# Designing a minibinder against an HTH arsR-type domain-containing protein

Target sequence: MVPDIDDDELEDMMMRGPTAGKAKMGDHDMMFKALGNPVRRRIIVSIGAFGKVLPEVVKETGADRSQVDYHLDFLRKGEYATVEGDMVRLTDKGLGLLANI

Starting minibinder, 63 residues: DLRVFAQFSEKGAVIILRAIYKSTMGTLRDLGASPEQRRRAHRALKRIFREAMRIVREAKAAQ

Co-folded model of the target and the binder:
Amino acid sequence: MVPDIDDDELEDMMMRGPTAGKAKMGDHDMMFKALGNPVRRRIIVSIGAFGKVLPEVVKETGADRSQVDYHLDFLRKGEYATVEGDMVRLTDKGLGLLANI
Amino acid sequence: DLRVFAQFSEKGAVIILRAIYKSTMGTLRDLGASPEQRRRAHRALKRIFREAMRIVREAKAAQ
């Protein structure tokens, strides 16, 4: 049984949620690097908040498969994305990247 | 359909919902929306936030 969200709590989430604080120097620097490549940005957008199968990411971005594989490996190593079978999803950290594009 | 939010952690859901909020309110500002239009959008987005977070919390409590 889940209690209703208090109105003040809801306003706090909306106005001061996880991205409301100041970024640490290292965190900001890593986000800049992750978002610096235009092909990687397209891949992140294609994956989206809800995930997407890898063949559809390749098709939608227009990048060749080796480019997608390279950038996906970057995203996996940085813990921005996961791959289970063909399904690619963003982690909470990856959703942070998406939100800043 | 907000049921897709059941897949997220609370933190992940808040990150996405705030992005939607910022984008919507920014677009309204760029279009010159009146204070009343902005207030209506805020209220509508608040209802969406509430329902989405309820879904996330119910999904977590069920598992």

All structures and outcomes here are computed predictions, and none has been measured in the laboratory.

The site has two parts. In one, target Phe50, Ala49, Leu95 and Ala99 offer a nonpolar surface, flanked by target Arg89 and Asp92, to the binder's first helix, the following loop and its second helix. In the other, target Ile5, Leu10, Met13 and Met14 meet the binder's third helix, alongside the acidic target residues Asp7, Glu9 and Glu11. The second helix also reaches the stretch from target Met14 to Pro18.

Each variant is built on the baseline, the best design so far, and compared with it. Residues belong to the binder unless called the target's.

## 1. Gln7Ala and Ile16Leu

When Gln7Ala and Ile16Leu are introduced, predicted binding weakens. In the baseline, Gln7 of the first helix rests on target Phe50 and hydrogen-bonds to target Arg89, while Ile16 of the second touches target Ala49 and Leu95. Alanine cannot make that bond, and leucine branches differently from isoleucine. Either could matter, but the variant has no reliable bound model to inspect.

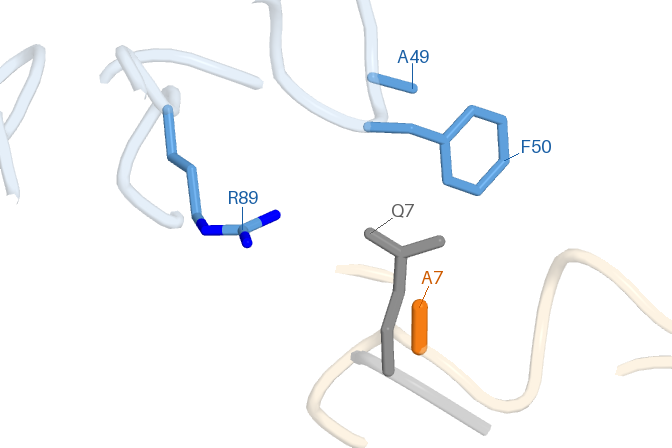
Gln7Ala near target Ala49, Phe50 and Arg89, with the old side chain gray, the new one orange and target residues blue. Here and below, any dashes link polar atoms that lie close in one sampled model; only those that persist from model to model count as bonds in the text.

## 2. Phe8Val and Arg18Val

Carrying Phe8Val and Arg18Val, the modelled complex appears less stable than the baseline. Phe8, in the loop, covers target Ala49, Phe50 and Leu95. Arg18, in the second helix, hydrogen-bonds to the backbone of target Met14 and Met15. The new contacts are uncertain, but valine is shorter than both and has no side-chain donor, so either position may suffer.

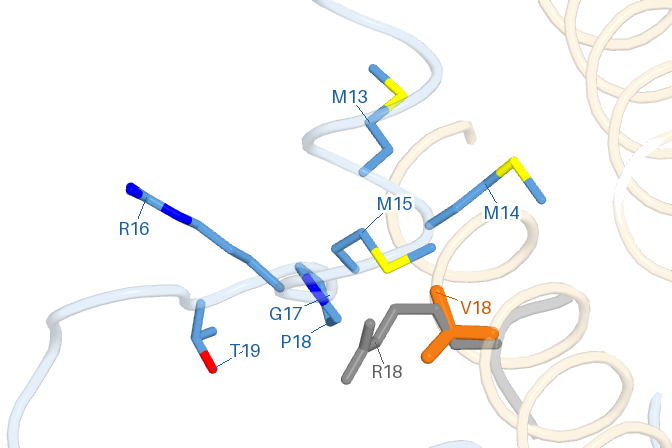
Arg18Val beside the target stretch from Met13 to Thr19.

## 3. Val4Pro

The Val4Pro variant is predicted to bind better, and it becomes the baseline. Proline lies against target Phe50 as valine does, and neighbouring Phe5 now joins it there. Proline restricts the backbone and is often accepted near the start of a helix, so it may settle the first helix against the aromatic ring.

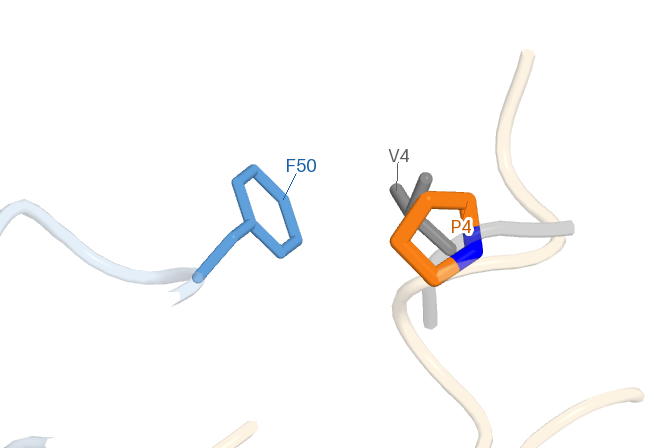
Val4Pro next to target Phe50.

## 4. Phe5Trp and Ser9Asn

With Phe5Trp and Ser9Asn included, the binder is expected to fall far below the baseline. Phe5 contacts target Phe50, and Ser9 in the loop hydrogen-bonds to target Asp92. Both replacements add bulk, and the variant cannot be placed confidently on the target. This pair alone cannot tell us which is responsible.

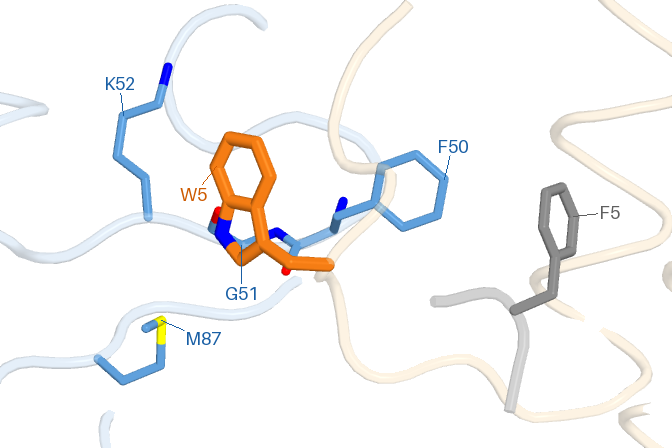
Phe5Trp, with the variant laid onto the earlier design's pose, near target Phe50, Gly51, Lys52 and Met87.

## 5. Ser9Asn

When Ser9Asn is introduced alone, predicted binding is greatly weakened. Again no dependable arrangement emerges, so this replacement suffices for a large loss, and the effect of Trp5 remains unknown. Asparagine can donate hydrogen bonds too, which suggests that pairing with target Asp92 depends on the small size or geometry of serine.

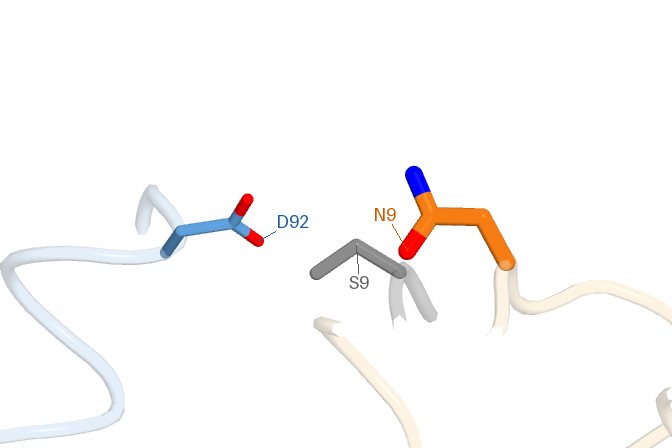
Ser9Asn beside target Asp92.

## 6. Arg50Lys

Carrying Arg50Lys, the modelled complex appears about as stable as the baseline, which keeps arginine. Arg50, in the third helix, forms a salt bridge with target Asp7, hydrogen-bonds to the backbone of target Ile5 and touches target Leu10. Lysine retains only the last contact, and Glu10 comes near the like-charged target Glu9. The contacts do not explain why this costs so little.

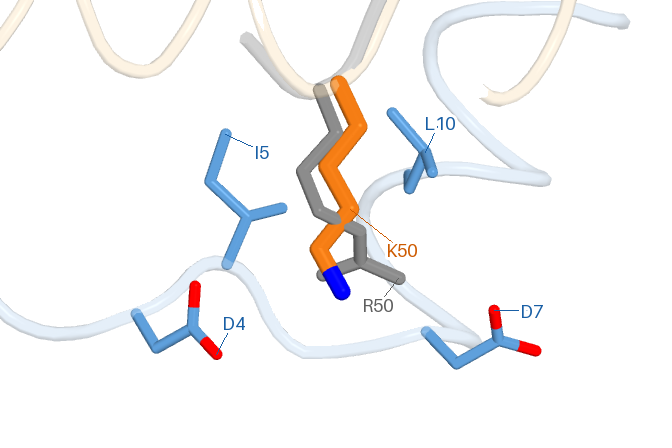
Arg50Lys among target Asp4, Ile5, Asp7 and Leu10.

## 7. Lys11Arg

The Lys11Arg variant is predicted to bind about equally and is not carried forward. Both side chains lean on target Pro18 from the second helix. Exchanging one long, positive residue for another apparently changes little here.

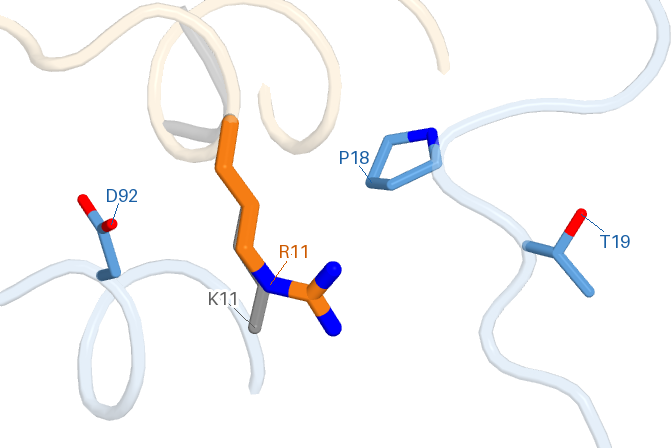
Lys11Arg near target Pro18, Thr19 and Asp92.

## 8. Gln7Phe and Glu58Met

With Gln7Phe and Glu58Met included, the binder is expected to underperform the baseline. Gln7 touches target Phe50, but phenylalanine finds no lasting partner. Met58, in the third helix, keeps the glutamate's contact with target Val2, and the Gly12 backbone gains a hydrogen bond to target Asp92. Lost packing at position 7 is a plausible cause, though the two replacements are not separated.

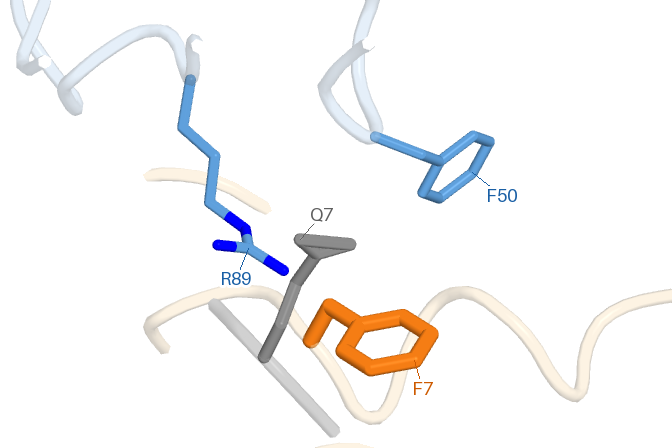
Gln7Phe near target Phe50 and Arg89.

## 9. Ile15Ser and Arg57Met

When Ile15Ser and Arg57Met enter the baseline, predicted binding drops sharply. Ile15, in the second helix, sits against target Leu95. Arg57, in the third, lies along target Ile5 and forms a salt bridge with target Glu9. The variant's placement is unresolved, but serine gives up nonpolar surface and methionine gives up the charge, so both parts of the site may be affected.

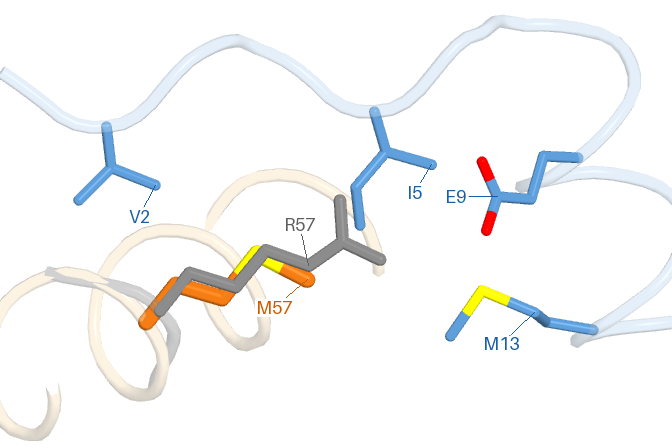
Arg57Met among target Val2, Ile5, Glu9 and Met13.

## 10. Ser9Lys

Carrying Ser9Lys, the modelled complex appears far less stable than the baseline. Lysine could in principle replace serine's hydrogen bond to target Asp92 with a salt bridge, yet no convincing complex results. Both a neutral and a positive replacement fare badly, which points to limited room or a loop shape that depends on serine.

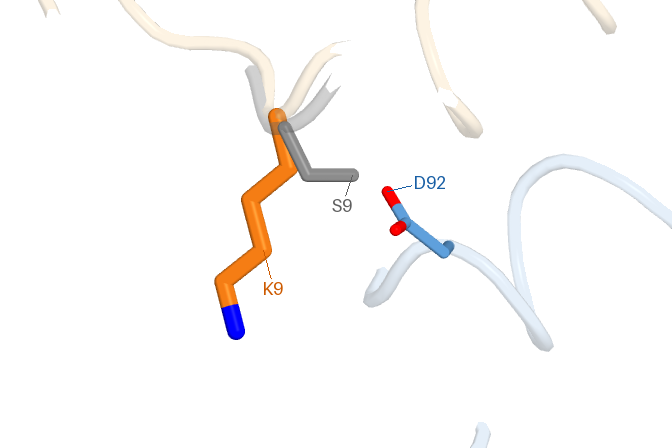
Ser9Lys beside target Asp92.

## 11. Phe8Leu and Lys11Asn

The variant with Phe8Leu and Lys11Asn is predicted to bind far better, and both join Pro4 in the baseline. Leu8 keeps the contact with target Phe50 but leaves target Ala49 and Leu95. Where Lys11 rests on target Pro18, Asn11 only grazes target Pro18 and Asp92. Meanwhile Ile16 gains target Leu98. The smaller side chains may let the second helix seat better, although neither can be credited alone.

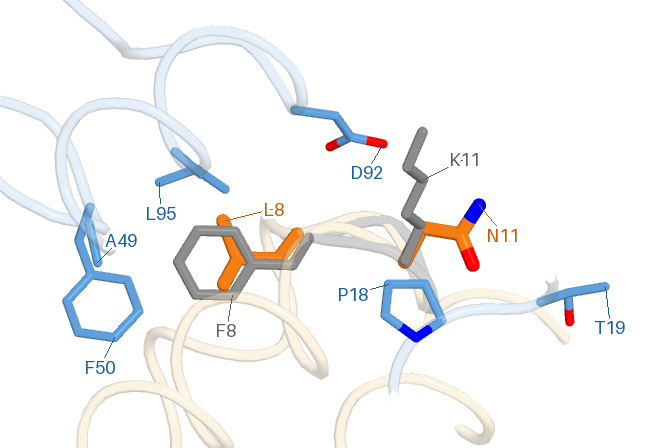
Phe8Leu and Lys11Asn with target Pro18, Thr19, Ala49, Phe50, Asp92 and Leu95.

## 12. Leu8Tyr and Tyr21Thr

With Leu8Tyr and Tyr21Thr included, the binder is expected to trail the baseline by a wide margin. Leu8 meets target Phe50, and Tyr21 in the second helix covers target Met14 and Met15. Tyrosine may crowd the loop, while threonine may be too short to reach the methionines. Without a trustworthy bound model, both explanations stay open.

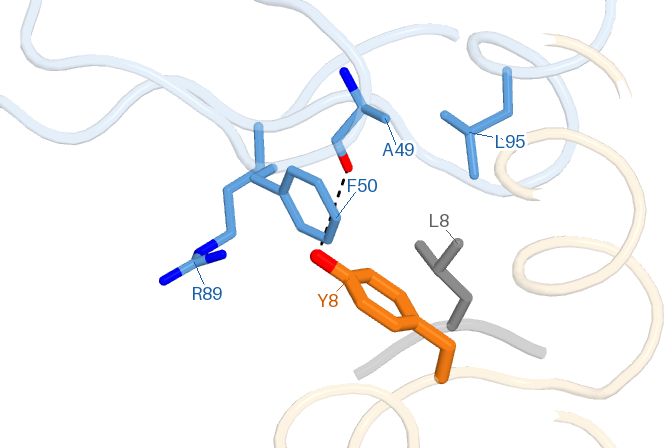
Leu8Tyr near target Ala49, Phe50, Arg89 and Leu95.

## 13. Phe49Tyr

When Phe49Tyr is introduced, predicted binding weakens. Either ring reaches from the third helix to target Leu10, Met13 and Met14, but with tyrosine, Ile16 loses target Leu98 and Arg18 no longer lies against target Met14. The added hydroxyl probably suits this nonpolar patch poorly and may shift the binder.

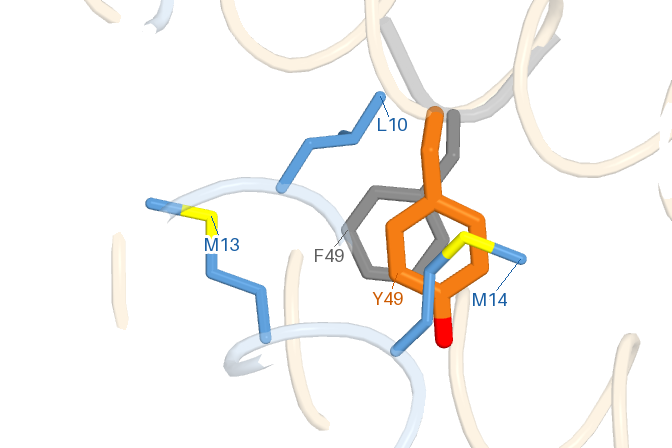
Phe49Tyr against target Leu10, Met13 and Met14.

## 14. Ile16Lys and Lys46Ile

Carrying Ile16Lys and Lys46Ile, the modelled complex appears much less stable. Ile16 nestles among target Ala49, Leu95 and Leu98. Lys46, in the third helix, forms salt bridges with target Asp7 and Glu11 and touches target Leu10 and Met14. The variant has no clear binding position. Placing a charge on a nonpolar patch and removing one from an acidic patch could each contribute.

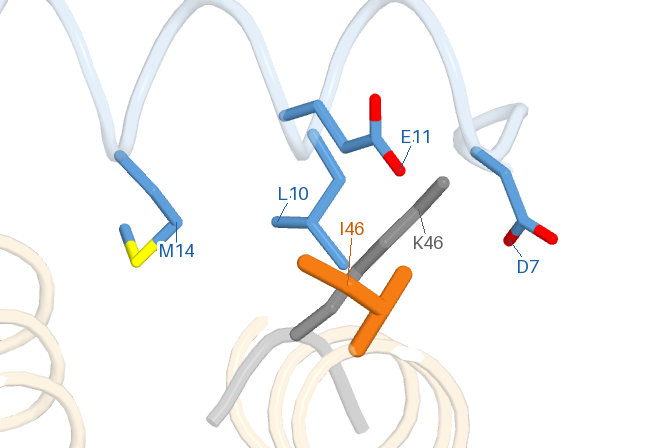
Lys46Ile among target Asp7, Leu10, Glu11 and Met14.

## 15. Lys46Arg

The Lys46Arg variant is predicted to bind about equally, so lysine stays. Arginine preserves both salt bridges and adds a hydrogen bond to the backbone of target Asp7. Elsewhere, Val14 gains target Met13 and Ile15 gains target Pro18, while Ile16 loses target Leu98. Either long, positive side chain seems to serve.

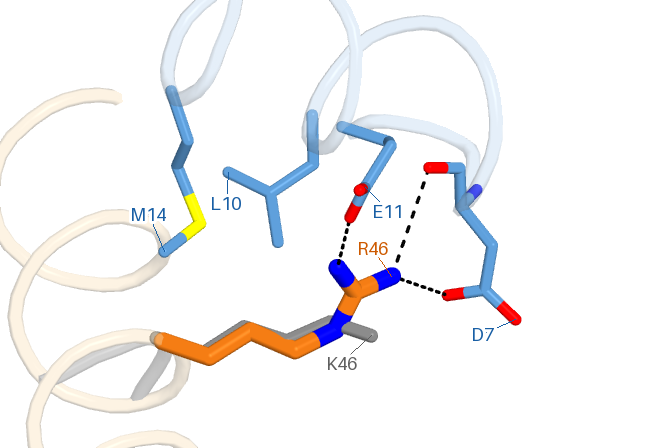
Lys46Arg among target Asp7, Leu10, Glu11 and Met14.

## 16. Thr24Ile

With Thr24Ile included, the binder is expected to track the baseline closely, and threonine is kept. Neither residue at this second-helix position makes a persistent contact with the target, so the extra nonpolar surface presumably has nothing to bury itself against there.

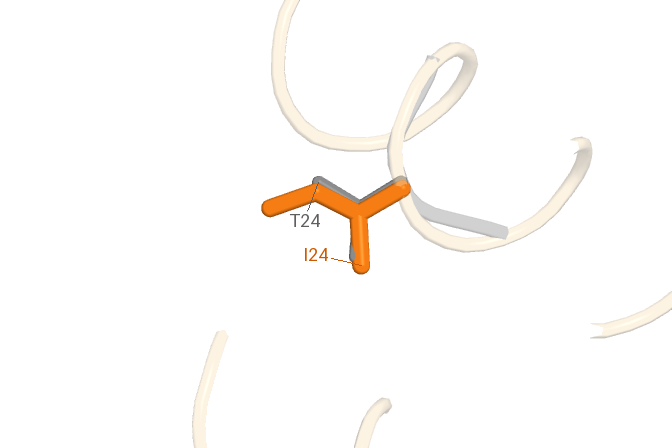
Thr24Ile, with no target residue close enough to be drawn.

## 17. Pro4Ala and Arg18Ser

When Pro4Ala and Arg18Ser are introduced, predicted binding weakens. Ala4 still touches target Phe50. Ser18 lacks arginine's hydrogen bonds to the backbone of target Met14 and Met15 and merely brushes that region. Val14 gains target Met13, and Ile15 gains target Pro18 and Asp92, without making up the difference. The cost may lie in the lost bonds, the lost rigidity of proline, or both.

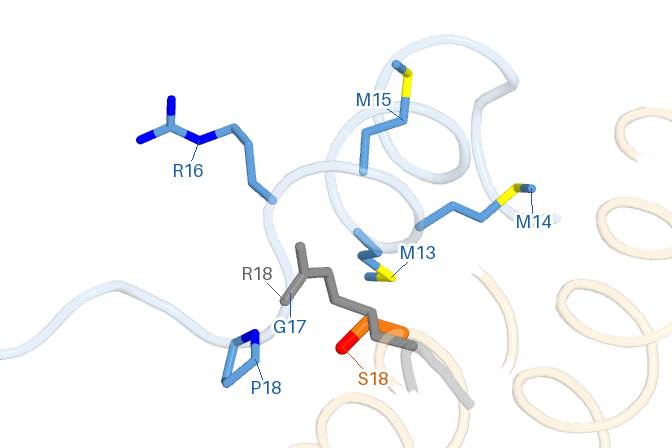
Arg18Ser beside the target stretch from Met13 to Pro18.

## 18. Phe49Trp

Carrying Phe49Trp, the modelled complex appears less stable than the baseline. Tryptophan still meets target Leu10, Met13 and Met14, but Ile16 loses target Leu98 while Ile15 gains target Asp92. Arg18 trades its contacts with target Met14 for hydrogen bonds to the backbone of target Met13 and Arg16. As with tyrosine, a larger ring bearing a polar group seems to disturb the fit elsewhere.

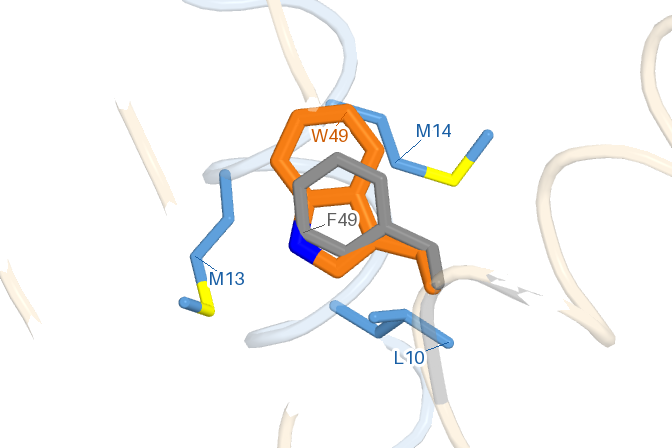
Phe49Trp against target Leu10, Met13 and Met14.

## What this target wants from a binder

The best design carries Val4Pro, Phe8Leu and Lys11Asn. Its interface is modelled with confidence, and it is predicted to bind far better than the start.

Final sequence: DLRPFAQLSENGAVIILRAIYKSTMGTLRDLGASPEQRRRAHRALKRIFREAMRIVREAKAAQ

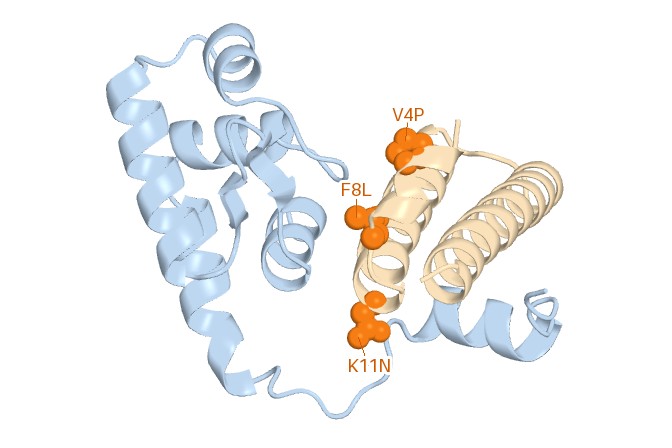
The whole final complex, with the target pale blue, the binder pale orange and the side chains that differ from the start as orange spheres.

Around target Phe50 and Asp92, the predictions favor proline at position 4, leucine at 8 together with asparagine at 11, and serine at 9, where both asparagine and lysine are very costly. Against target Leu10, Met13 and Met14, they favor phenylalanine at 49 over tyrosine or tryptophan. Lysine and arginine do about equally well at 46 and 50, near the target's acidic residues.

The evidence from paired replacements is less direct. It supports keeping nonpolar Ile15 and Ile16 on target Leu95, Tyr21 on the target's methionines, Gln7 and Arg18 for their hydrogen bonds and packing, and positive charges at 46 and 57. Overall, the predictions argue against enlarging positions 9 and 49, putting polar side chains on the nonpolar patches, and removing long side chains that reach the target's backbone or acidic groups.